Designing a minibinder against a Fonsibacter cyclophilin TM1367-like domain-containing protein

Target sequence: MLLKFDNFEIKLNLDKSETALKLAKLSSFKAQINTWGEEIYFETTNLGIKPDKNARDIVTFGEVAYWCEGHSIAIGFGKTPVSIDNEIRLVSKVNVFATFFTSAKILNNLKKLDNNHRVNVIM

Starting binder, 94 residues: MSRRRRRRLRRRLRDDRASLPPLRFLRRQYERTDGSREDVEGYLEVLESFLRLFRRAVRHEPAGDDREARALDRRVLAEAEGDLEEAREALRRQ

Folding the sequences together gives this model.
Amino acid sequence: MLLKFDNFEIKLNLDKSETALKLAKLSSFKAQINTWGEEIYFETTNLGIKPDKNARDIVTFGEVAYWCEGHSIAIGFGKTPVSIDNEIRLVSKVNVFATFFTSAKILNNLKKLDNNHRVNVIM
Amino acid sequence: MSRRRRRRLRRRLRDDRASLPPLRFLRRQYERTDGSREDVEGYLEVLESFLRLFRRAVRHEPAGDDREARALDRRVLAEAEGDLEEAREALRRQ
Repeated sequence: MLLKFDNFEIKLNLDKSETALKLAKLSSFKAQINTWGEEIYFETTNLGIKPDKNARDIVTFGEVAYWCEGHSIAIGFGKTPVSIDNEIRLVSKVNVFATFFTSAKILNNLKKLDNNHRVNVIM
Repeated sequence: MSRRRRRRLRRRLRDDRASLPPLRFLRRQYERTDGSREDVEGYLEVLESFLRLFRRAVRHEPAGDDREARALDRRVLAEAEGDLEEAREALRRQ
């Protein structure tokens, strides 16, 4: 799975979770980006994905998660409105289903995204 | 991170709290459902998580003398608490 943005891209390394297996069956699609602090999220079709037993509301930069109730892929890369200290805290529990190799370039580009941007998800 | 970048980040975080993008997005997702018990329970789970986490964040970094920030925090709490009560009533009707 490849996330293509206007000026950069992120190659995802999907794990073997049920969440990842379901998402891997998607056709390529485009979505509008939503931001919430230093987090982006964007909607998928409803695949009936449910919170797994390892679901958590804290992530690290380089993790990609699925927010089941919002039917969205989410990437936290810094503080959100509910974070304390330097934690990356999401609104609720999410299923981490993928990772990517981080860099300062990727981080700086993620910080420039806003709600006028789109992502092209390539399968 | 520089002092200027930290100040900009805090202002952005305050603005995001005022708009409540994830909760309003979530409400729209919930409104597209049939309102089944599972749908209500999922919506309720997120609202409870948000309120717990937001109250924790406010306690950790209070608005202090910033009247505008305090008013925004109160508005965010009131909106989320109202949505929570509505969801709890919907669950009771199941």

The site on the target combines strand residues such as W36, Y41, E43 and W67, the helical E69 and G70, and loop residues including K50, D57, P81, V82, I84, V91 and S92. The binder meets it with its first two helices. All structures and effects here are computational, so each verdict comes from a prediction and none from an assay. Each variant is built on and compared with the template, the best design up to that point.

If R52K is introduced, the predicted verdict for binding is no change. R52, on the binder's second helix, forms a salt bridge with target D57. Lysine keeps the positive charge but finds no steady partner, which suggests that this bridge contributes little. The starting design remains the template.

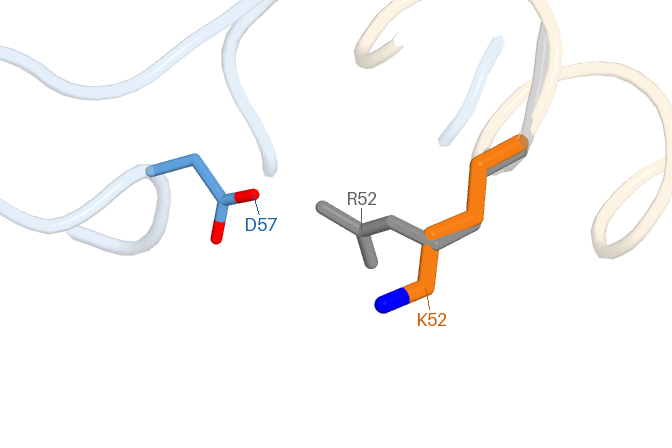
R52K beside target D57, with the old side chain in gray, the new one in orange and the target in blue. Only one of the repeated predictions is pictured each time, with dashes for its possible hydrogen bonds; the description keeps to bonds found in a majority of the models.

With P22L and E86I, the binder is expected to bind more tightly. P22, in the first helix, rests against target W36 and V91. Leucine keeps both and also reaches target Y41 and W67, while binder R17 gains contacts with target T35, W36 and the backbone of G37. Position 86, in the third helix, has no steady contact as either glutamate or isoleucine. A longer hydrophobic side chain filling the space among aromatic rings is the likeliest explanation, though neither change is tested alone. Both are carried into the template.

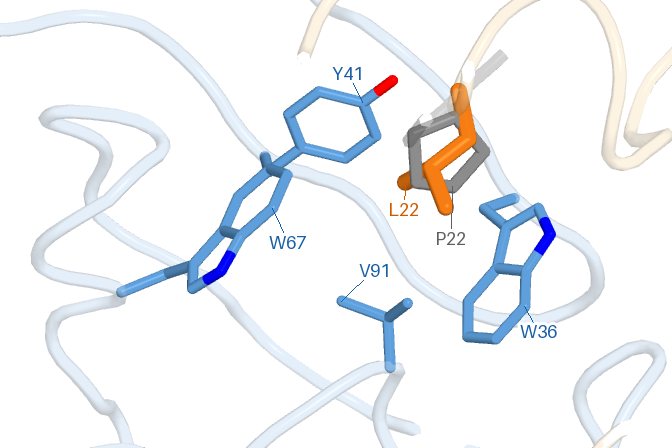
P22L among target W36, Y41, W67 and V91.

Introducing F25I and V46F greatly decreases the binder's predicted affinity. The ring of F25, in the first helix, lies against target N34, Y41, W67 and G70, whereas isoleucine reaches only Y41. V46, in the second helix, touches target E69, V91 and S92, and phenylalanine keeps only V91. The salt bridges from binder R32 to target E43 and from binder E38 to target K50 also break. Losing a broad ring at 25, forcing one in at 46, or both could be responsible. The pair is dropped.

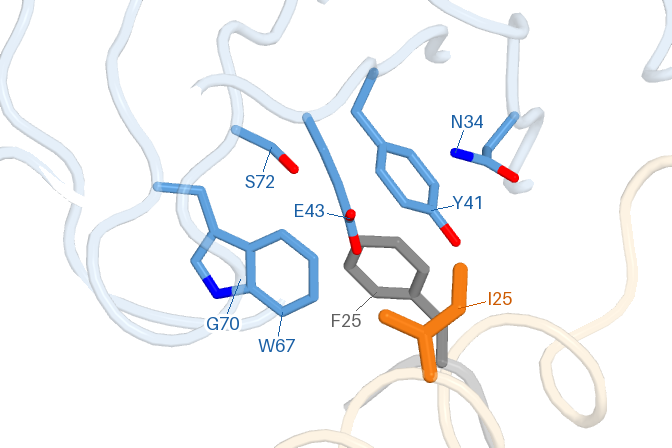
F25I with target N34, Y41, E43, W67, G70 and S72.

For L77F, the prediction is no change in binding. This third-helix position has no steady contact with the target before or after, so the larger ring has nothing there to engage. Along the first helix, R17 loses its contacts, while binder D15 meets target P81 and binder A18 meets target W36. That exchange appears to be roughly even, and the template keeps L77.

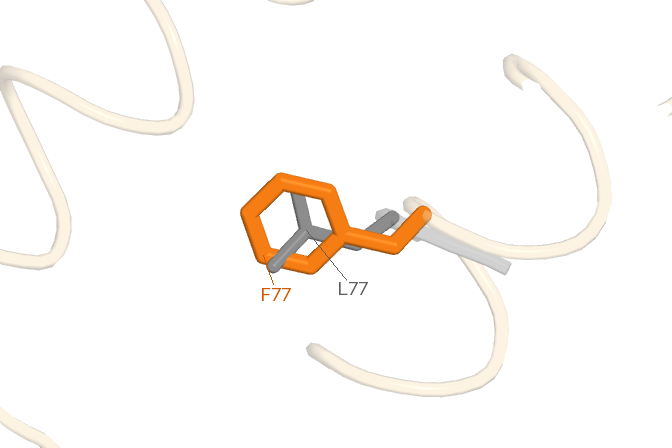
L77F, with no target residue near enough to be drawn.

With D39N, the binder is expected to bind about as tightly as before. D39, in the second helix, has no steady partner, and the neutral asparagine only grazes target K50. Binder R17 again lets go, binder D15 touches target P81, and binder R11 comes near the like charge of target K79. The negative charge at 39 seems dispensable, but the change is not kept.

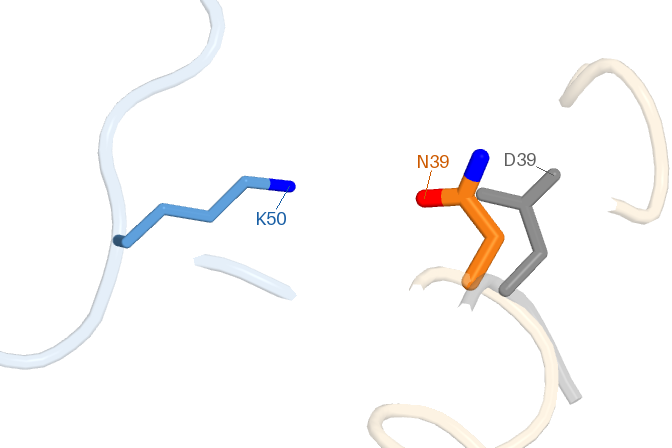
D39N near target K50.

Introducing E81R into the binder leaves its modelled affinity essentially unchanged. The charge is reversed at a third-helix position where neither side chain steadily touches the target, which probably explains the indifference. As with L77F, the R17 contacts give way to those of binder D15 and A18. The template stays as it is.

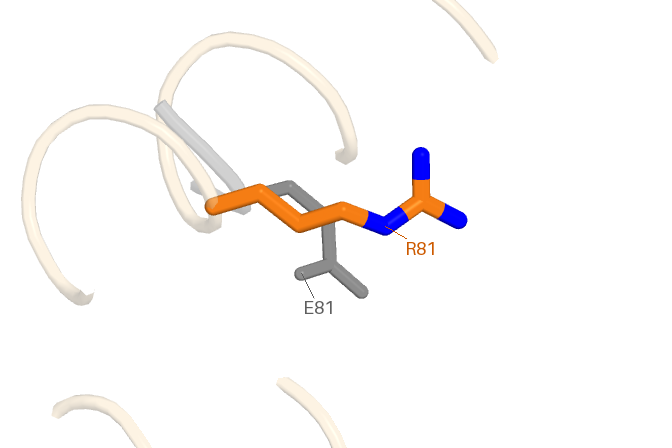
E81R, with no target residue within drawing range.

If E38D is introduced, binding is predicted to stay about the same. E38, in the second helix, forms a salt bridge with target K50. Aspartate, one carbon shorter, does not hold it, and the R17 contacts disappear too. Exposed charge pairs compete with water and are often worth little, which may be the case here. E38 is retained.

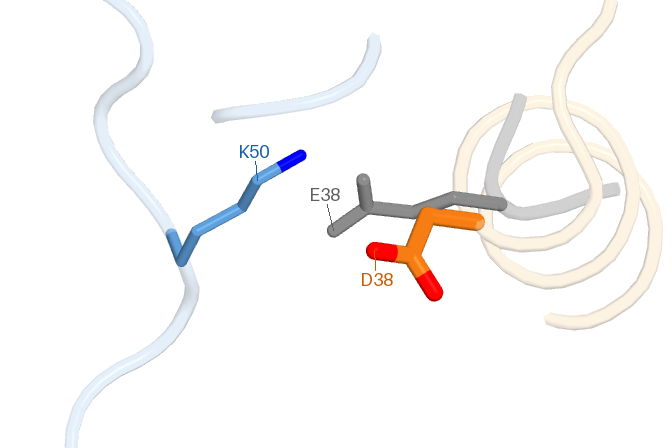
E38D and target K50.

With V46S, the binder is expected to bind just as tightly. Valine sits against target E69, V91 and S92. Serine gives up V91 but stays against E69 and hydrogen bonds to both E69 and S92. This partly polar spot evidently accepts a small polar side chain as well as a small hydrophobic one. The template keeps valine.

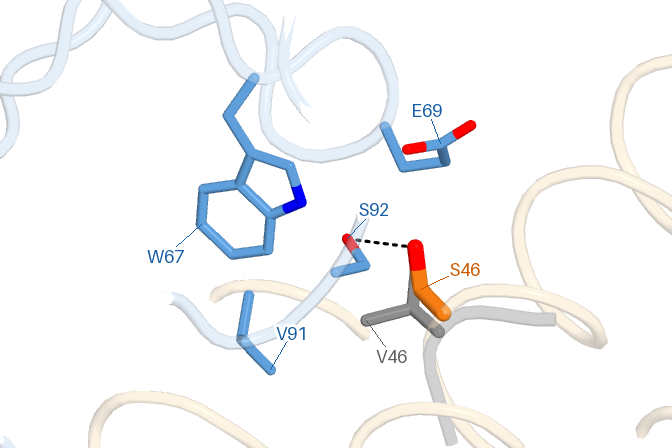
V46S with target W67, E69, V91 and S92.

Introducing R32W and F50E sharply lowers the predicted affinity, and the variant cannot be placed on the target with confidence. In the template, R32 of the first helix pairs with target E43, and F50 of the second lies on target W36, V82 and V91. Tryptophan cannot form that salt bridge, and glutamate would bring a charge onto a hydrophobic patch. Either could do harm, and there are no reliable new contacts to distinguish them. Both are discarded.

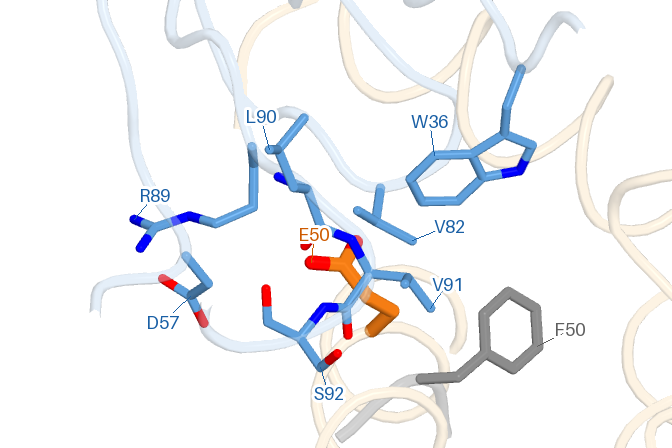
F50E, laid onto the earlier design's pose, with target W36, D57, V82, R89, L90, V91 and S92.

If F50N is introduced alone, the predicted verdict is a severe impairment. Asparagine holds none of the ring's contacts with target W36, V82 and V91, the binder shifts to a different pose, and R17 loses its contacts. This isolates position 50 and suggests that its hydrophobic packing anchors the binder, something a small polar amide cannot do. It also makes F50E a plausible cause of the preceding loss. F50 stays.

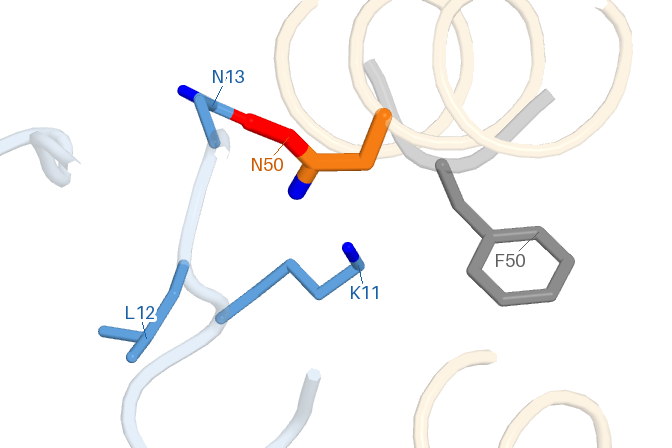
F50N, with the old binder laid onto the new pose, near target K11, L12 and N13.

With A18G and E38A, the binder is expected to bind about as well as the template. Position 18, in the first helix, only brushes target W36 as either alanine or glycine, and binder R17 slips off that ring. Alanine at 38 removes the salt bridge to target K50 along with the charge. This agrees with E38D in suggesting that the bridge is optional. Neither change is adopted.

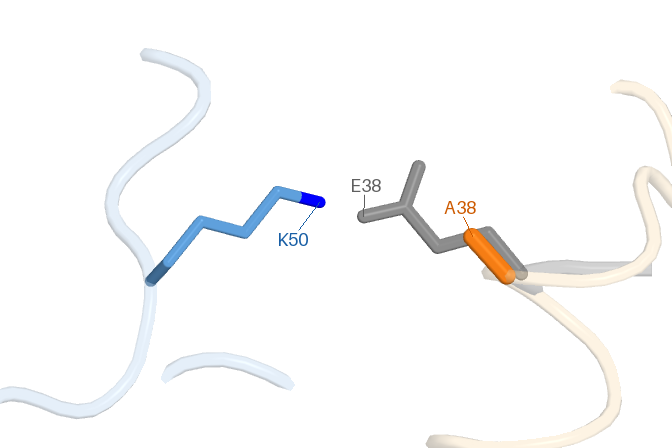
E38A and target K50.

Introducing S19R and F50I leaves the computed affinity about where it was. S19, in the first helix, hydrogen bonds to target W36, while arginine instead lies against target P81 and bonds to its backbone. Isoleucine at 50 keeps V91 but loses W36 and V82 on the target. Binder D15 and A18 pick up contacts as R17 loses its own. Unlike asparagine, isoleucine is hydrophobic, which may be enough to hold the pose, although the new contacts around R19 could be masking a cost. The template is unchanged.

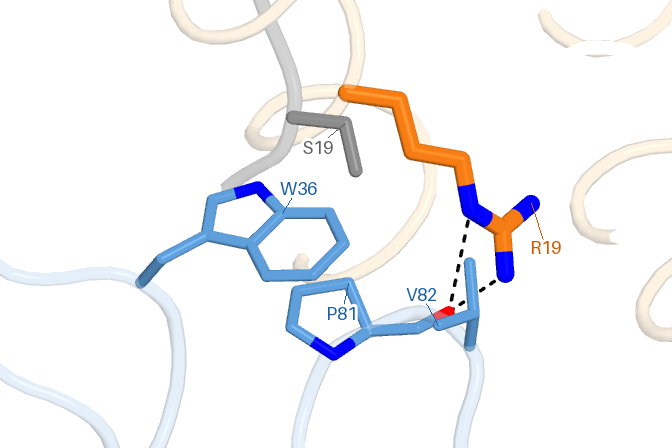
S19R with target W36, P81 and V82.

If P21G is introduced, the predicted verdict is an improvement. Position 21, next to L22 in the first helix, makes only glancing contact with target Y41 before and after. Binder D15 and A18 gain contacts with target P81 and W36 as R17 withdraws, but the same exchange brings no benefit with L77F or E81R, so the contacts do not explain the gain. Removing a rigid proline may let the helix settle more comfortably. P21G joins the template.

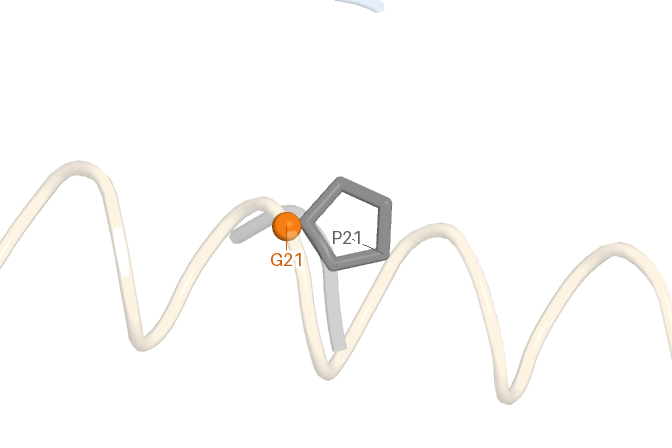
P21G, with no target residue close enough to be drawn.

With S19W and F54H, the binder is expected to bind less tightly. Tryptophan trades the serine's hydrogen bond to target W36 for packing against W36, P81 and V82. F54, in the second helix, rests on target V82, and the more polar histidine loses that contact. Binder F25 and Q29 gain some packing, but binder L22, V46 and S49 lose contact with target Y41, V91 and S92, respectively. Since the long arginine is tolerated at 19 alongside F50I, the cause may be tryptophan's rigid bulk or the loss of F54. Neither is kept.

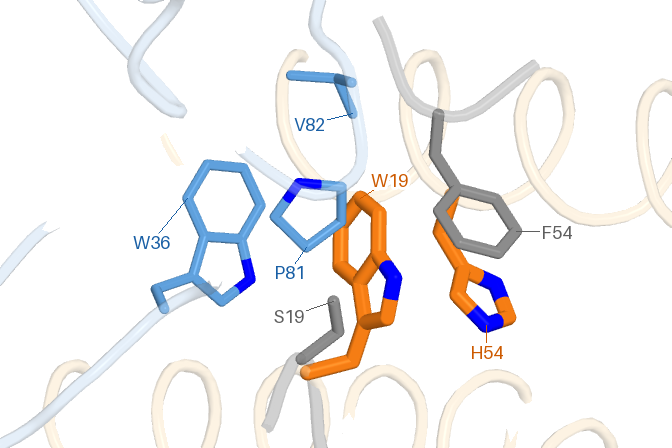
S19W and F54H with target W36, P81 and V82.

Introducing L26A and R56H leaves the predicted affinity about the same. L26, in the first helix, touches target W67 and E69, and alanine keeps only W67. R56, in the second helix, bonds to the backbone of target V82, lies against I84 and pairs with E87, but also sits near the positive R89. Histidine keeps only I84. Binder V46 also trades target V91 and S92 for W67. Relief of the repulsion may offset the lost contacts, or they may simply be minor. The pair is not carried forward.

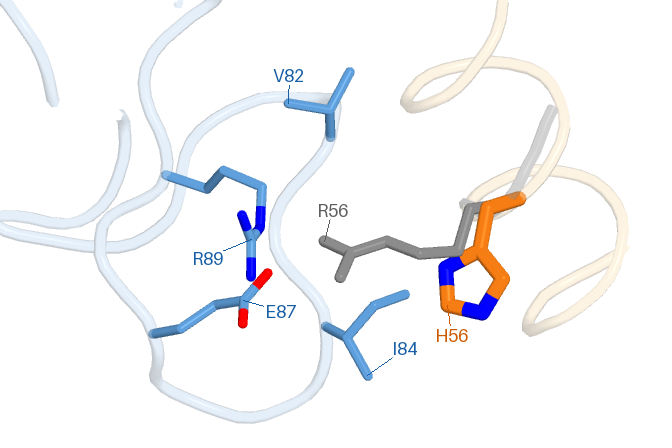
R56H with target V82, I84, E87 and R89.

If V46A is introduced, binding is predicted to show no real change. Alanine keeps contact with target E69 but loses V91 and S92, and the bridge from binder E38 to target K50 also goes. Since alanine lacks serine's hydroxyl and still does as well, position 46 seems to need neither hydrogen bonds nor valine's full packing. V46 is retained.

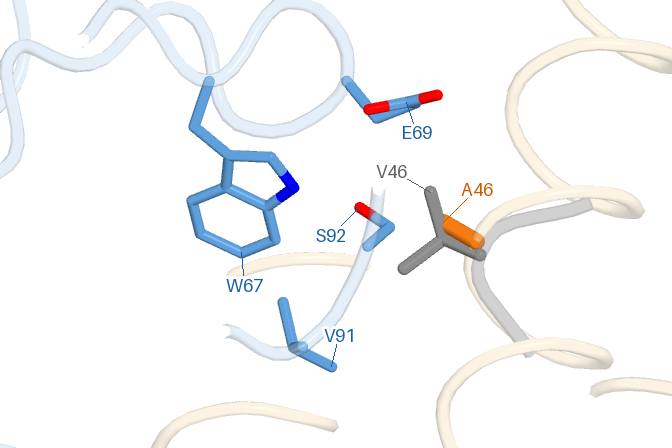
V46A with target W67, E69, V91 and S92.

The best design carries P21G, P22L and E86I, and is predicted to bind far better than the starting binder, with a confidently modelled interface.

Final sequence: MSRRRRRRLRRRLRDDRASLGLLRFLRRQYERTDGSREDVEGYLEVLESFLRLFRRAVRHEPAGDDREARALDRRVLAEAEGDLEIAREALRRQ

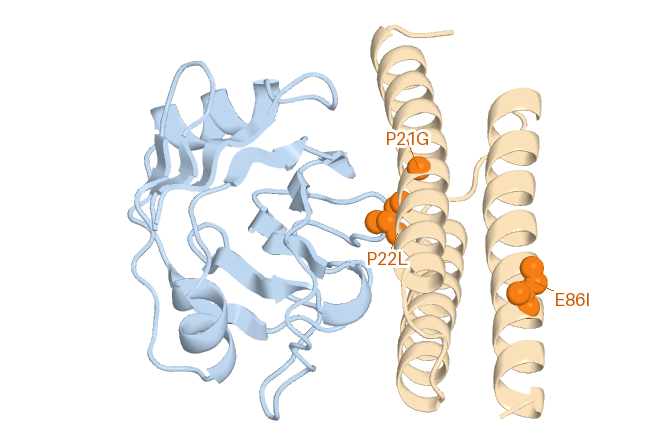
The final complex, with the target in pale blue, the binder in pale orange and the side chains that differ from the start as orange spheres.

The predictions favor a binder that covers the target's hydrophobic surface at W36, Y41, W67, V82 and V91. Binder position 50 has the clearest need for a hydrophobic side chain: phenylalanine serves, and isoleucine is tolerated in the company of S19R. Leucine at 22 is favored for reaching the target's aromatic cluster, and glycine is preferred to proline at 21. The rings at 25 and 54 are worth keeping, although the evidence for them, as for L22, comes from paired changes. Position 46 accepts valine, serine or alanine.

The predictions argue against polar or charged residues at binder position 50, and suggest caution with large rings at 19 and 46. The salt bridges from binder positions 38, 52 and 56 appear dispensable, while the one from R32 to target E43 is never tested alone and is safer kept. The isolated changes on the third helix, away from the target, bring no predicted gain.